The target is a restriction endonuclease domain-containing protein from Alphaproteobacteria, and the binder is a nanobody, a single antibody domain that grips its target mainly through three loops, CDR1, CDR2 and CDR3. Every structure and every binding effect described here is computed by a model, not measured at the bench, so whether any of these designs really binds is unknown. Residues are numbered sequentially along each chain.

Target sequence: MSDPVLIVEILSPSNAAETWANVWAYTTIPSVREIVVLRTVSIGAELLRRRADGSWPRTPEAIEAGNLVLESIGFQAPLAALYRTTRLAGRSGAAGG
Starting nanobody: QVQLVESGGGLVQAGGSLRLSCTASGRTSSLSIMAWFRQAPGKERDRVSAIILLLGITWYHDSVKGRFTISRDNAKNTVYLQMNSLKPEDTAVYYCAARVGILTIGSDEYDYWGQGTQVTVSS

In silico complex, binder last:
């Protein structure tokens, strides 16, 4: 059966607690190598990357500018490019949240 | 309630290029991920590439990295697979697939499948 290696979540202001609960539940899935949570009120991502020993960091890495690198799937692009079709396009990580 | 129609397959010499298209129709607003699979005779269907439609996040099987490019045109509900530097081992029926739900890469579970388009690469 197929098993995910990357999971992406979209952080909703109205569902933030549920979103983070889901993220921490995803860390229990053996196949998952990376989880990224994308903000909607500003350009920004929270990245969790599984360590070689199988453990997870206690806090995500915040990425607010530059490239998003998703090692599990070999993807790299400017973080802002993921927001091209949103109202945040042209606001390079400077929005007050 | 989603229909997927592939096009763009054909016969091409090794080293050549083809561009496949997959157009989605019906209740497409809930689609989260589209992907290309391929199946050669007598073999299992293999995942080739995938794209998260809203975000443009892409994945490629190692055997096609650097040669194939997946892209999207959201206005047309279409994804493309640009296939360059084609090899005889790329010969297969190529299928478009689409999924609703959570945004994952690595899963082979897809809700909708196209009819397939033949790609034949001659040596």
């Amino acid at each position: 059966m197929s098993d995910p290696v990357l999971i992406v979540e979209i952080l909703s202001p109205s569902n933030a607690a549920e979103t983070w609960a889901n993220v921490w539940a995803y860390t229990t899935i053996p196949s998952v190598r990376e989880i990224v949570v994308l903000r909607t009120v500003s350009i920004g991502a929270e990245l969790l990357r599984r360590r070689a020993d199988g453990s997870w960091p206690r806090t995500p890495e915040a990425i607010e500018a530059g490239n998003l690198v998703l090692e599990s799937i070999g993807f790299q692009a400017p973080l802002a490019a993921l927001y091209r079709t949103t109202r945040l396009a042209g606001r390079s990580g400077a929005a007050g949240g | 309630q989603v229909q997927l129609v592939e096009s763009g397959g054909g016969l091409v010499q090794a080293g050549g290029s083809l561009r496949l298209s997959c157009t989605a129709s019906g209740r497409t607003s809930s689609l989260s991920i589209m992907a290309w699979f391929r199946q050669a005779p007598g073999k299992e269907r293999d995942r080739v590439s995938a794209i998260i439609l809203l975000l443009g996040i892409t994945w490629y099987h190692d055997s096609v990295k650097g040669r194939f490019t997946i892209s999207r045109d959201n206005a047309k509900n279409t994804v493309y697979l640009q296939m360059n530097s084609l090899k005889p081992e790329d010969t297969a029926v190529y299928y478009c697939a689409a999924r609703v739900g959570i945004l994952t890469i690595g899963s082979d579970e897809y809700d909708y499948w196209g009819q397939g388009t033949q790609v034949t690469v001659s040596s």

In its modelled pose, the starting design lays CDR2 and CDR3 across a largely greasy face of the target. From CDR2, Leu55 rests against target Ile10 and Leu38, Ile57 against Leu70, Phe75 and Leu82, and Trp59 against Ile73. From CDR3, Leu103 and Ile105 do double duty. Their backbones hydrogen-bond to the target's strands, Leu103 to Val8 and Ile105 to Val5 and Leu6, while their side chains cover Val8 and Ile10, and Leu6 and Ile73. Thr104 sits against Pro4 and Ile7, Ser107 hydrogen-bonds to Ser2, and Glu109 lies against Met1. This design is the first reference. Each mutant is compared with the reference of the moment and replaces it only if predicted to be better.

The first mutant is E109D, in CDR3. The change is predicted to be strongly damaging, and the reference stays. Glu109 lies against target Met1 at the edge of the interface; for Asp109 the model gives no dependable placement, so its contacts cannot be read. Charge is conserved, so the likely issue is length: Asp is one carbon shorter and may not reach as Glu does.

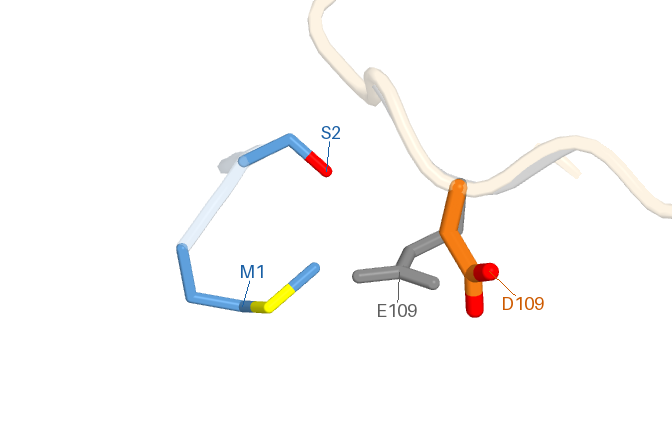
Close-up of E109D, with the mutant laid onto the earlier design's pose; the old side chain is gray, the new one orange, and target residues Met1 and Ser2 are blue. These views use one predicted model apiece and draw its polar contacts as dashes; only those that persist from model to model count as bonds in the text.

Next comes T58S, in CDR2. This mutant is expected to be a much weaker binder, so the reference is kept. Thr58 makes only light contact with target Ile73 and Phe75, and Ser58 has no reliably modelled position. Ser keeps the hydroxyl but lacks a methyl group, which suggests that even this small piece of greasy surface matters beside Phe75.

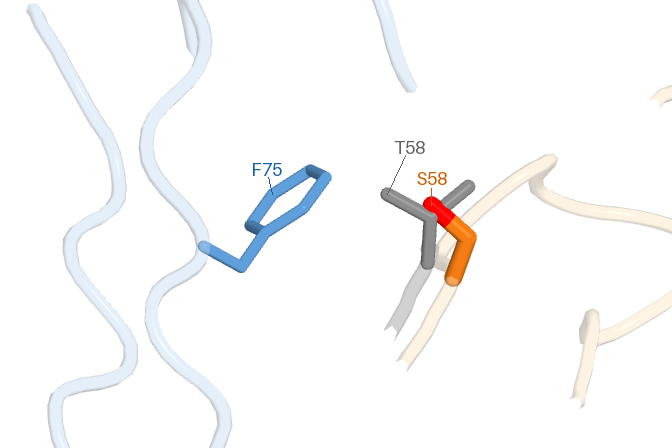
Close-up of T58S, with target residue Phe75.

I105T changes the centre of CDR3. Predicted affinity falls sharply, and the reference does not move. Ile105 covers target Leu6 and Ile73 while its backbone bonds to Val5 and Leu6; with Thr105 the model no longer settles on a trustworthy arrangement. Thr is smaller and carries a polar hydroxyl, a plausible mismatch for two greasy neighbours.

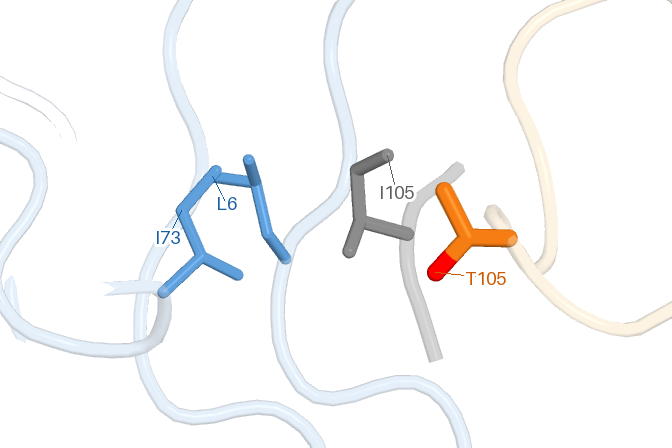
Close-up of I105T, with target residues Leu6 and Ile73.

L103W puts a large aromatic ring two residues earlier in the same loop. It is predicted to be highly damaging and is not carried forward. Leu103 nestles against Val8 and Ile10 and pairs its backbone with Val8, whereas Trp103 cannot be placed with confidence. Trp is greasy too, so bulk is the likelier problem than polarity.

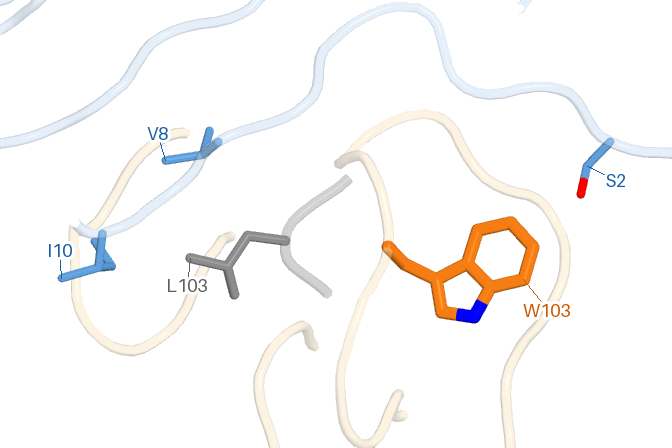
Close-up of L103W, with the mutant laid onto the earlier design's pose and target residues Ser2, Val8 and Ile10.

G106M gives a side chain to a CDR3 residue that has none. The mutant is expected to bind far more weakly, leaving the reference as it was. Gly106 passes close to target Ser2, Asp3, Pro4 and Val5 with only slight contact, and the model finds no convincing home for Met106. A long side chain probably has too little room in a spot occupied by bare backbone.

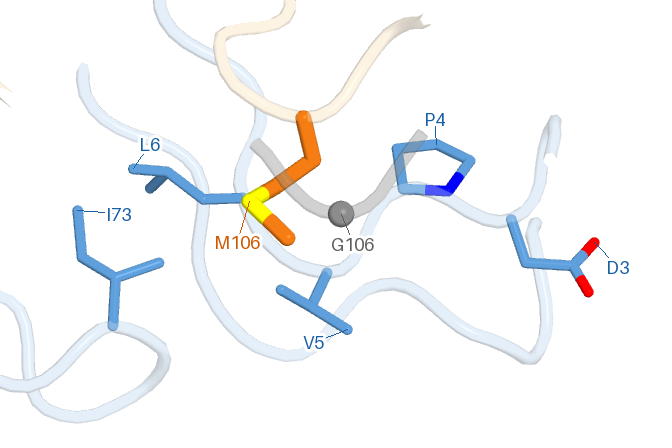
Close-up of G106M, with target residues Asp3, Pro4, Val5, Leu6 and Ile73.

S32D + I33A makes two changes in CDR1. Together they are predicted to be strongly advantageous, and this mutant becomes the new reference. Neither position has a steady contact with the target before or after, so the gain does not come from direct touch. What does shift is Thr104 in CDR3: its side chain now hydrogen-bonds to the backbone of target Leu6, and it gives up its packing against Pro4 and Ile7. The contacts do not explain how CDR1 brings this about, and the two changes cannot be credited separately.

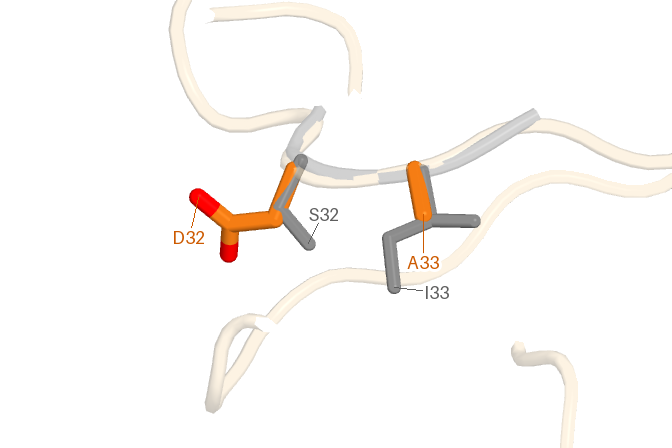
Close-up of S32D + I33A; no target residue is close enough to be drawn.

R99Q + S107G, both in CDR3, is tried on this new reference. The pair is predicted to be severely damaging, and the reference holds. Residue 99 has no steady target contact with either side chain, and residue 107 stays only loosely near Ser2, Asp3 and Pro4. Elsewhere, Thr104 loses its hydrogen bond to the Leu6 backbone and returns to Pro4, while Ile52 gains contact with Val8. The lost hydrogen bond may contribute to the decline, but nothing here shows which change is responsible.

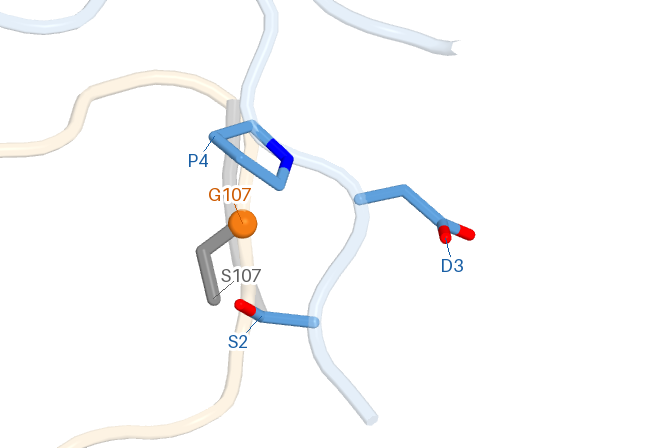
Close-up of S107G, from the mutant R99Q + S107G, with target residues Ser2, Asp3 and Pro4.

L54R + G56I alters two CDR2 positions. Predicted affinity drops heavily, and the reference remains. Leu54 leans on target Thr86 and Gly56 only grazes Phe75; neither Arg54 nor Ile56 gets a well-defined position. Arg brings a positive charge and Ile brings bulk where there was no side chain, and either could disturb the fit, but the pair does not separate them.

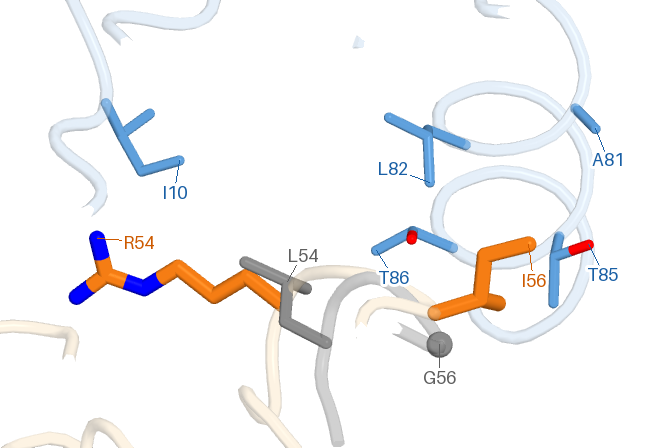
Close-up of L54R + G56I, with target residues Ile10, Ala81, Leu82, Thr85 and Thr86.

L103Y returns to the CDR3 position facing Val8 and Ile10. The change is predicted to be very damaging, so the reference is unchanged. Leu103 still fills this site with its side chain and holds Val8 through its backbone, and Tyr103 has no confident placement from which to do the same. As with Trp, a bulky, rigid ring seems a poor match for the space.

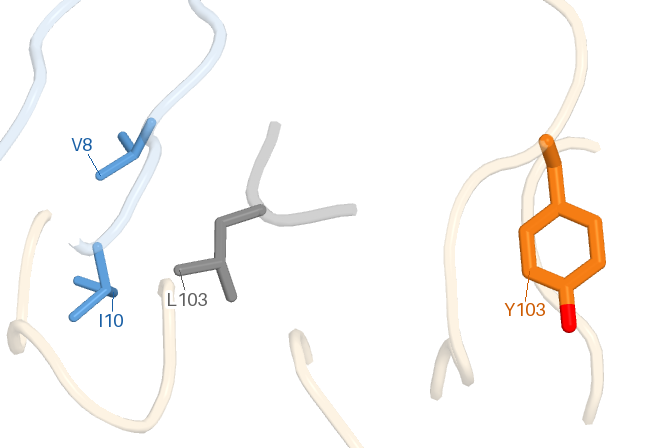
Close-up of L103Y, with the mutant laid onto the earlier design's pose and target residues Val8 and Ile10.

L103M tries a slimmer side chain there. It is expected to be a stronger binder, by a clear margin, and takes over as the reference. Met103 keeps everything Leu103 had: the backbone hydrogen bond to Val8 and the contacts with Val8 and Ile10. Met is greasy, unbranched and flexible, so it may simply fit this surface more closely, though the listed contacts are identical and do not prove it.

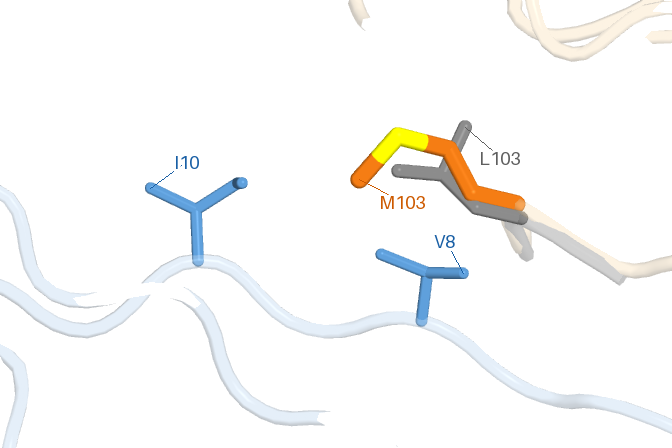
Close-up of L103M, with target residues Val8 and Ile10.

T58L revisits CDR2, this time with a larger residue. The mutant is predicted to bind much less well, and the reference stands. Thr58 touches Ile73 and Phe75 lightly, while the position of Leu58 is too uncertain to interpret. Since the smaller Ser also fares badly here, the site appears to be sensitive to size in both directions.

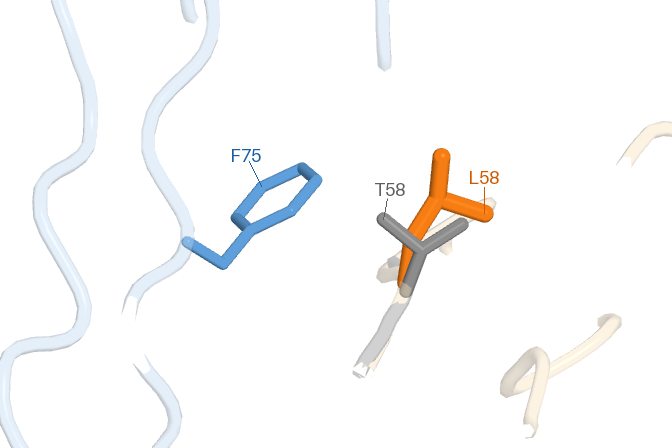
Close-up of T58L, with the mutant laid onto the earlier design's pose and target residue Phe75.

T58S + I105Q joins a change already seen to a new one in CDR3. The combination is predicted to be greatly damaging and is set aside. The model places neither Ser58 nor Gln105 reliably, so the light contact of Thr58 and the Ile105 contacts with Leu6 and Ile73 cannot be confirmed. Gln's polar end is an unlikely partner for those greasy residues, but T58S is damaging by itself, so I105Q cannot be judged alone.

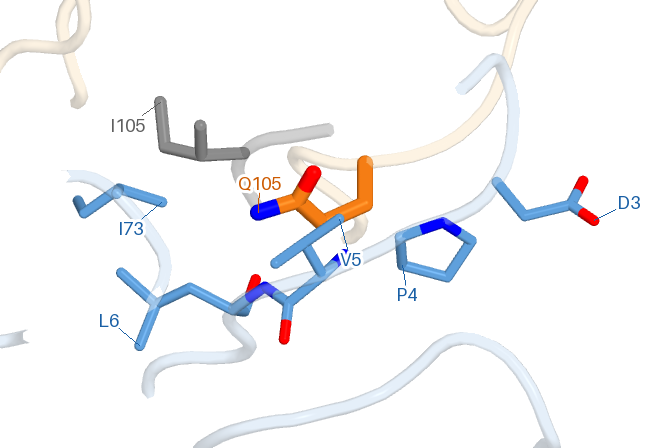
Close-up of I105Q, from the mutant T58S + I105Q, laid onto the earlier design's pose, with target residues Asp3, Pro4, Val5, Leu6 and Ile73.

L54W tests a big aromatic at the CDR2 position next to target Thr86. Predicted affinity falls, plainly but less drastically than in most of the failures so far, and the reference is retained. In the current reference Leu54 sits against both Ile10 and Thr86; Trp54 loses Ile10 and keeps only a faint contact with Thr86. The wide ring system probably cannot settle where the compact Leu does.

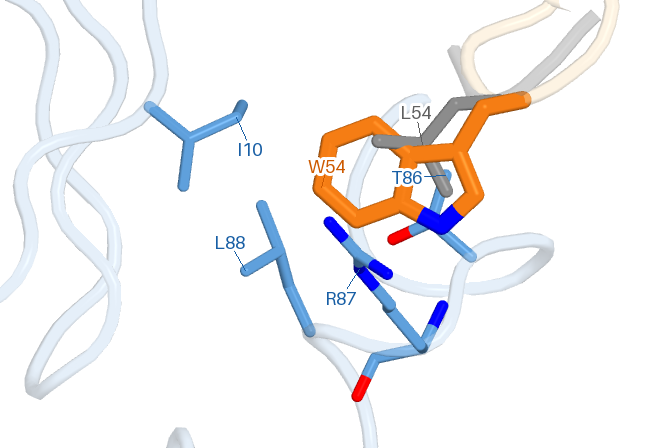
Close-up of L54W, with target residues Ile10, Thr86, Arg87 and Leu88.

I57L is a subtle change, swapping one greasy side chain for another of the same size. It is nevertheless predicted to be strongly damaging, and the reference persists. Ile57 reaches Leu70, Phe75 and Leu82, but Leu57 holds on to Phe75 alone. Leu55 picks up Val8, which evidently does not compensate. With size and greasiness matched, the different branching of the side chain is the likely cause.

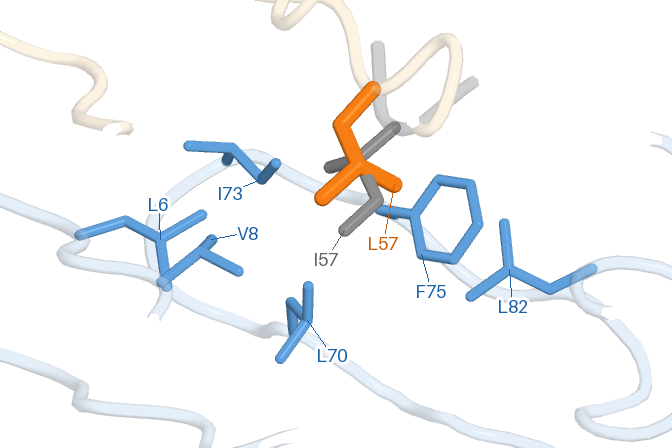
Close-up of I57L, with target residues Leu6, Val8, Leu70, Ile73, Phe75 and Leu82.

L55Y + T104P changes one residue in each main contact loop. This mutant is expected to be a far weaker binder, and the reference is not replaced. Leu55 covers Leu38 and Leu82, and the Thr104 side chain hydrogen-bonds to the Leu6 backbone; neither replacement is placed with confidence. Pro has no hydroxyl with which to make that bond, and Tyr is bulkier and more polar than Leu, but the two effects cannot be told apart.

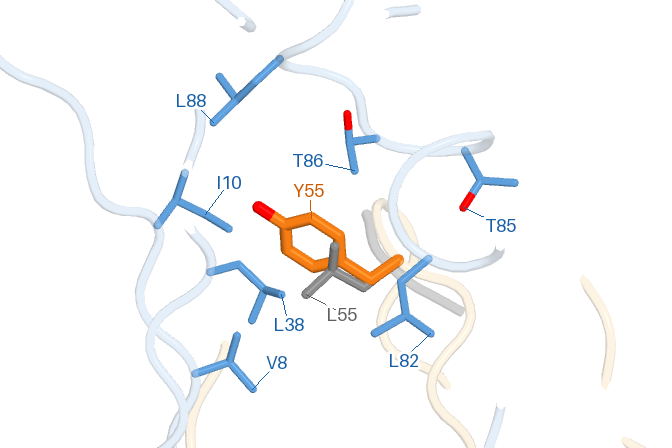
Close-up of L55Y, from the mutant L55Y + T104P, laid onto the earlier design's pose, with target residues Val8, Ile10, Leu38, Leu82, Thr85, Thr86 and Leu88.

I57F + D108W puts aromatic rings into CDR2 and CDR3 at once. The pair is predicted to be profoundly damaging, and the reference survives. Ile57 again spans Leu70, Phe75 and Leu82, and Asp108 rests against Ser2, while both new side chains lack a dependable position. Added bulk may be to blame at either site, and the shared result assigns it to neither.

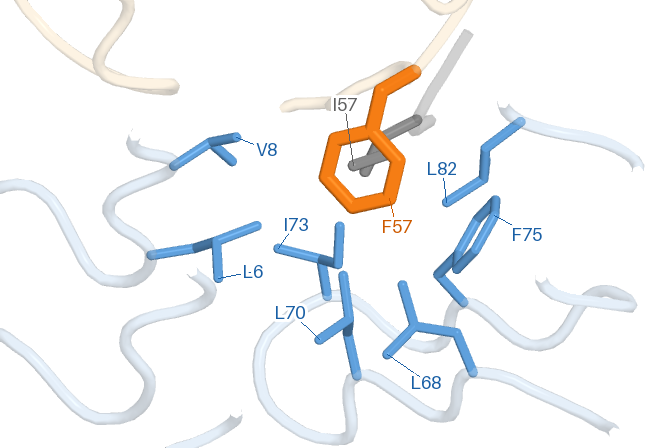
Close-up of I57F, from the mutant I57F + D108W, with target residues Leu6, Val8, Leu68, Leu70, Ile73, Phe75 and Leu82.

The best design overall is therefore the starting nanobody with S32D, I33A and L103M, predicted to be a much stronger binder than the original.

Final nanobody: QVQLVESGGGLVQAGGSLRLSCTASGRTSSLDAMAWFRQAPGKERDRVSAIILLLGITWYHDSVKGRFTISRDNAKNTVYLQMNSLKPEDTAVYYCAARVGIMTIGSDEYDYWGQGTQVTVSS

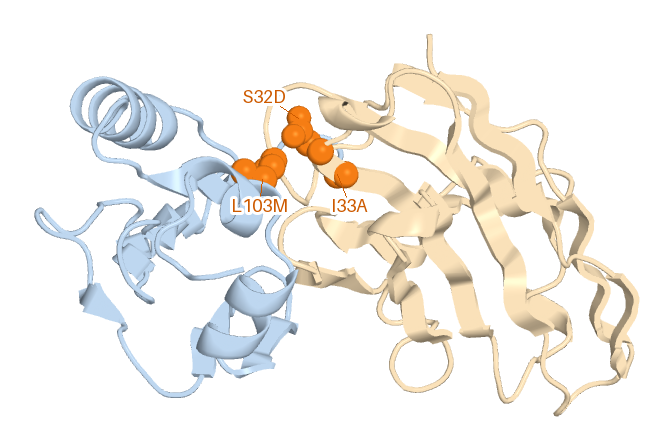
The whole final complex, with the target pale blue, the binder pale orange, and the side chains that differ from the start shown as orange spheres.

What this target seems to want is a close-fitting greasy surface from CDR2 and CDR3. In CDR2, the predictions favor Ile at 57, where even Leu loses contacts, and Leu at 54 rather than Trp. Leu55 covers Leu38 and Leu82 and is best kept, though its only replacement was tested alongside another change. Position 58 favors Thr over both Ser and Leu. In CDR3, position 103 favors a flexible greasy side chain, Met above Leu, and disfavors the aromatic rings of Trp and Tyr. Position 105 favors Ile over Thr, with its backbone bonded to Val5 and Leu6. Gly106 is best left without a long side chain, and Glu109 is preferred to the shorter Asp. A hydroxyl at Thr104, able to bond to the Leu6 backbone, accompanies the better designs, but its own worth is not isolated. The same caution applies to Asp32 and Ala33, which help as a pair without touching the target, and to Arg99, Ser107, Gly56 and Asp108, which were changed only in damaging pairs. Overall, the predictions favor keeping the greasy core snug and avoiding added bulk or polarity within it.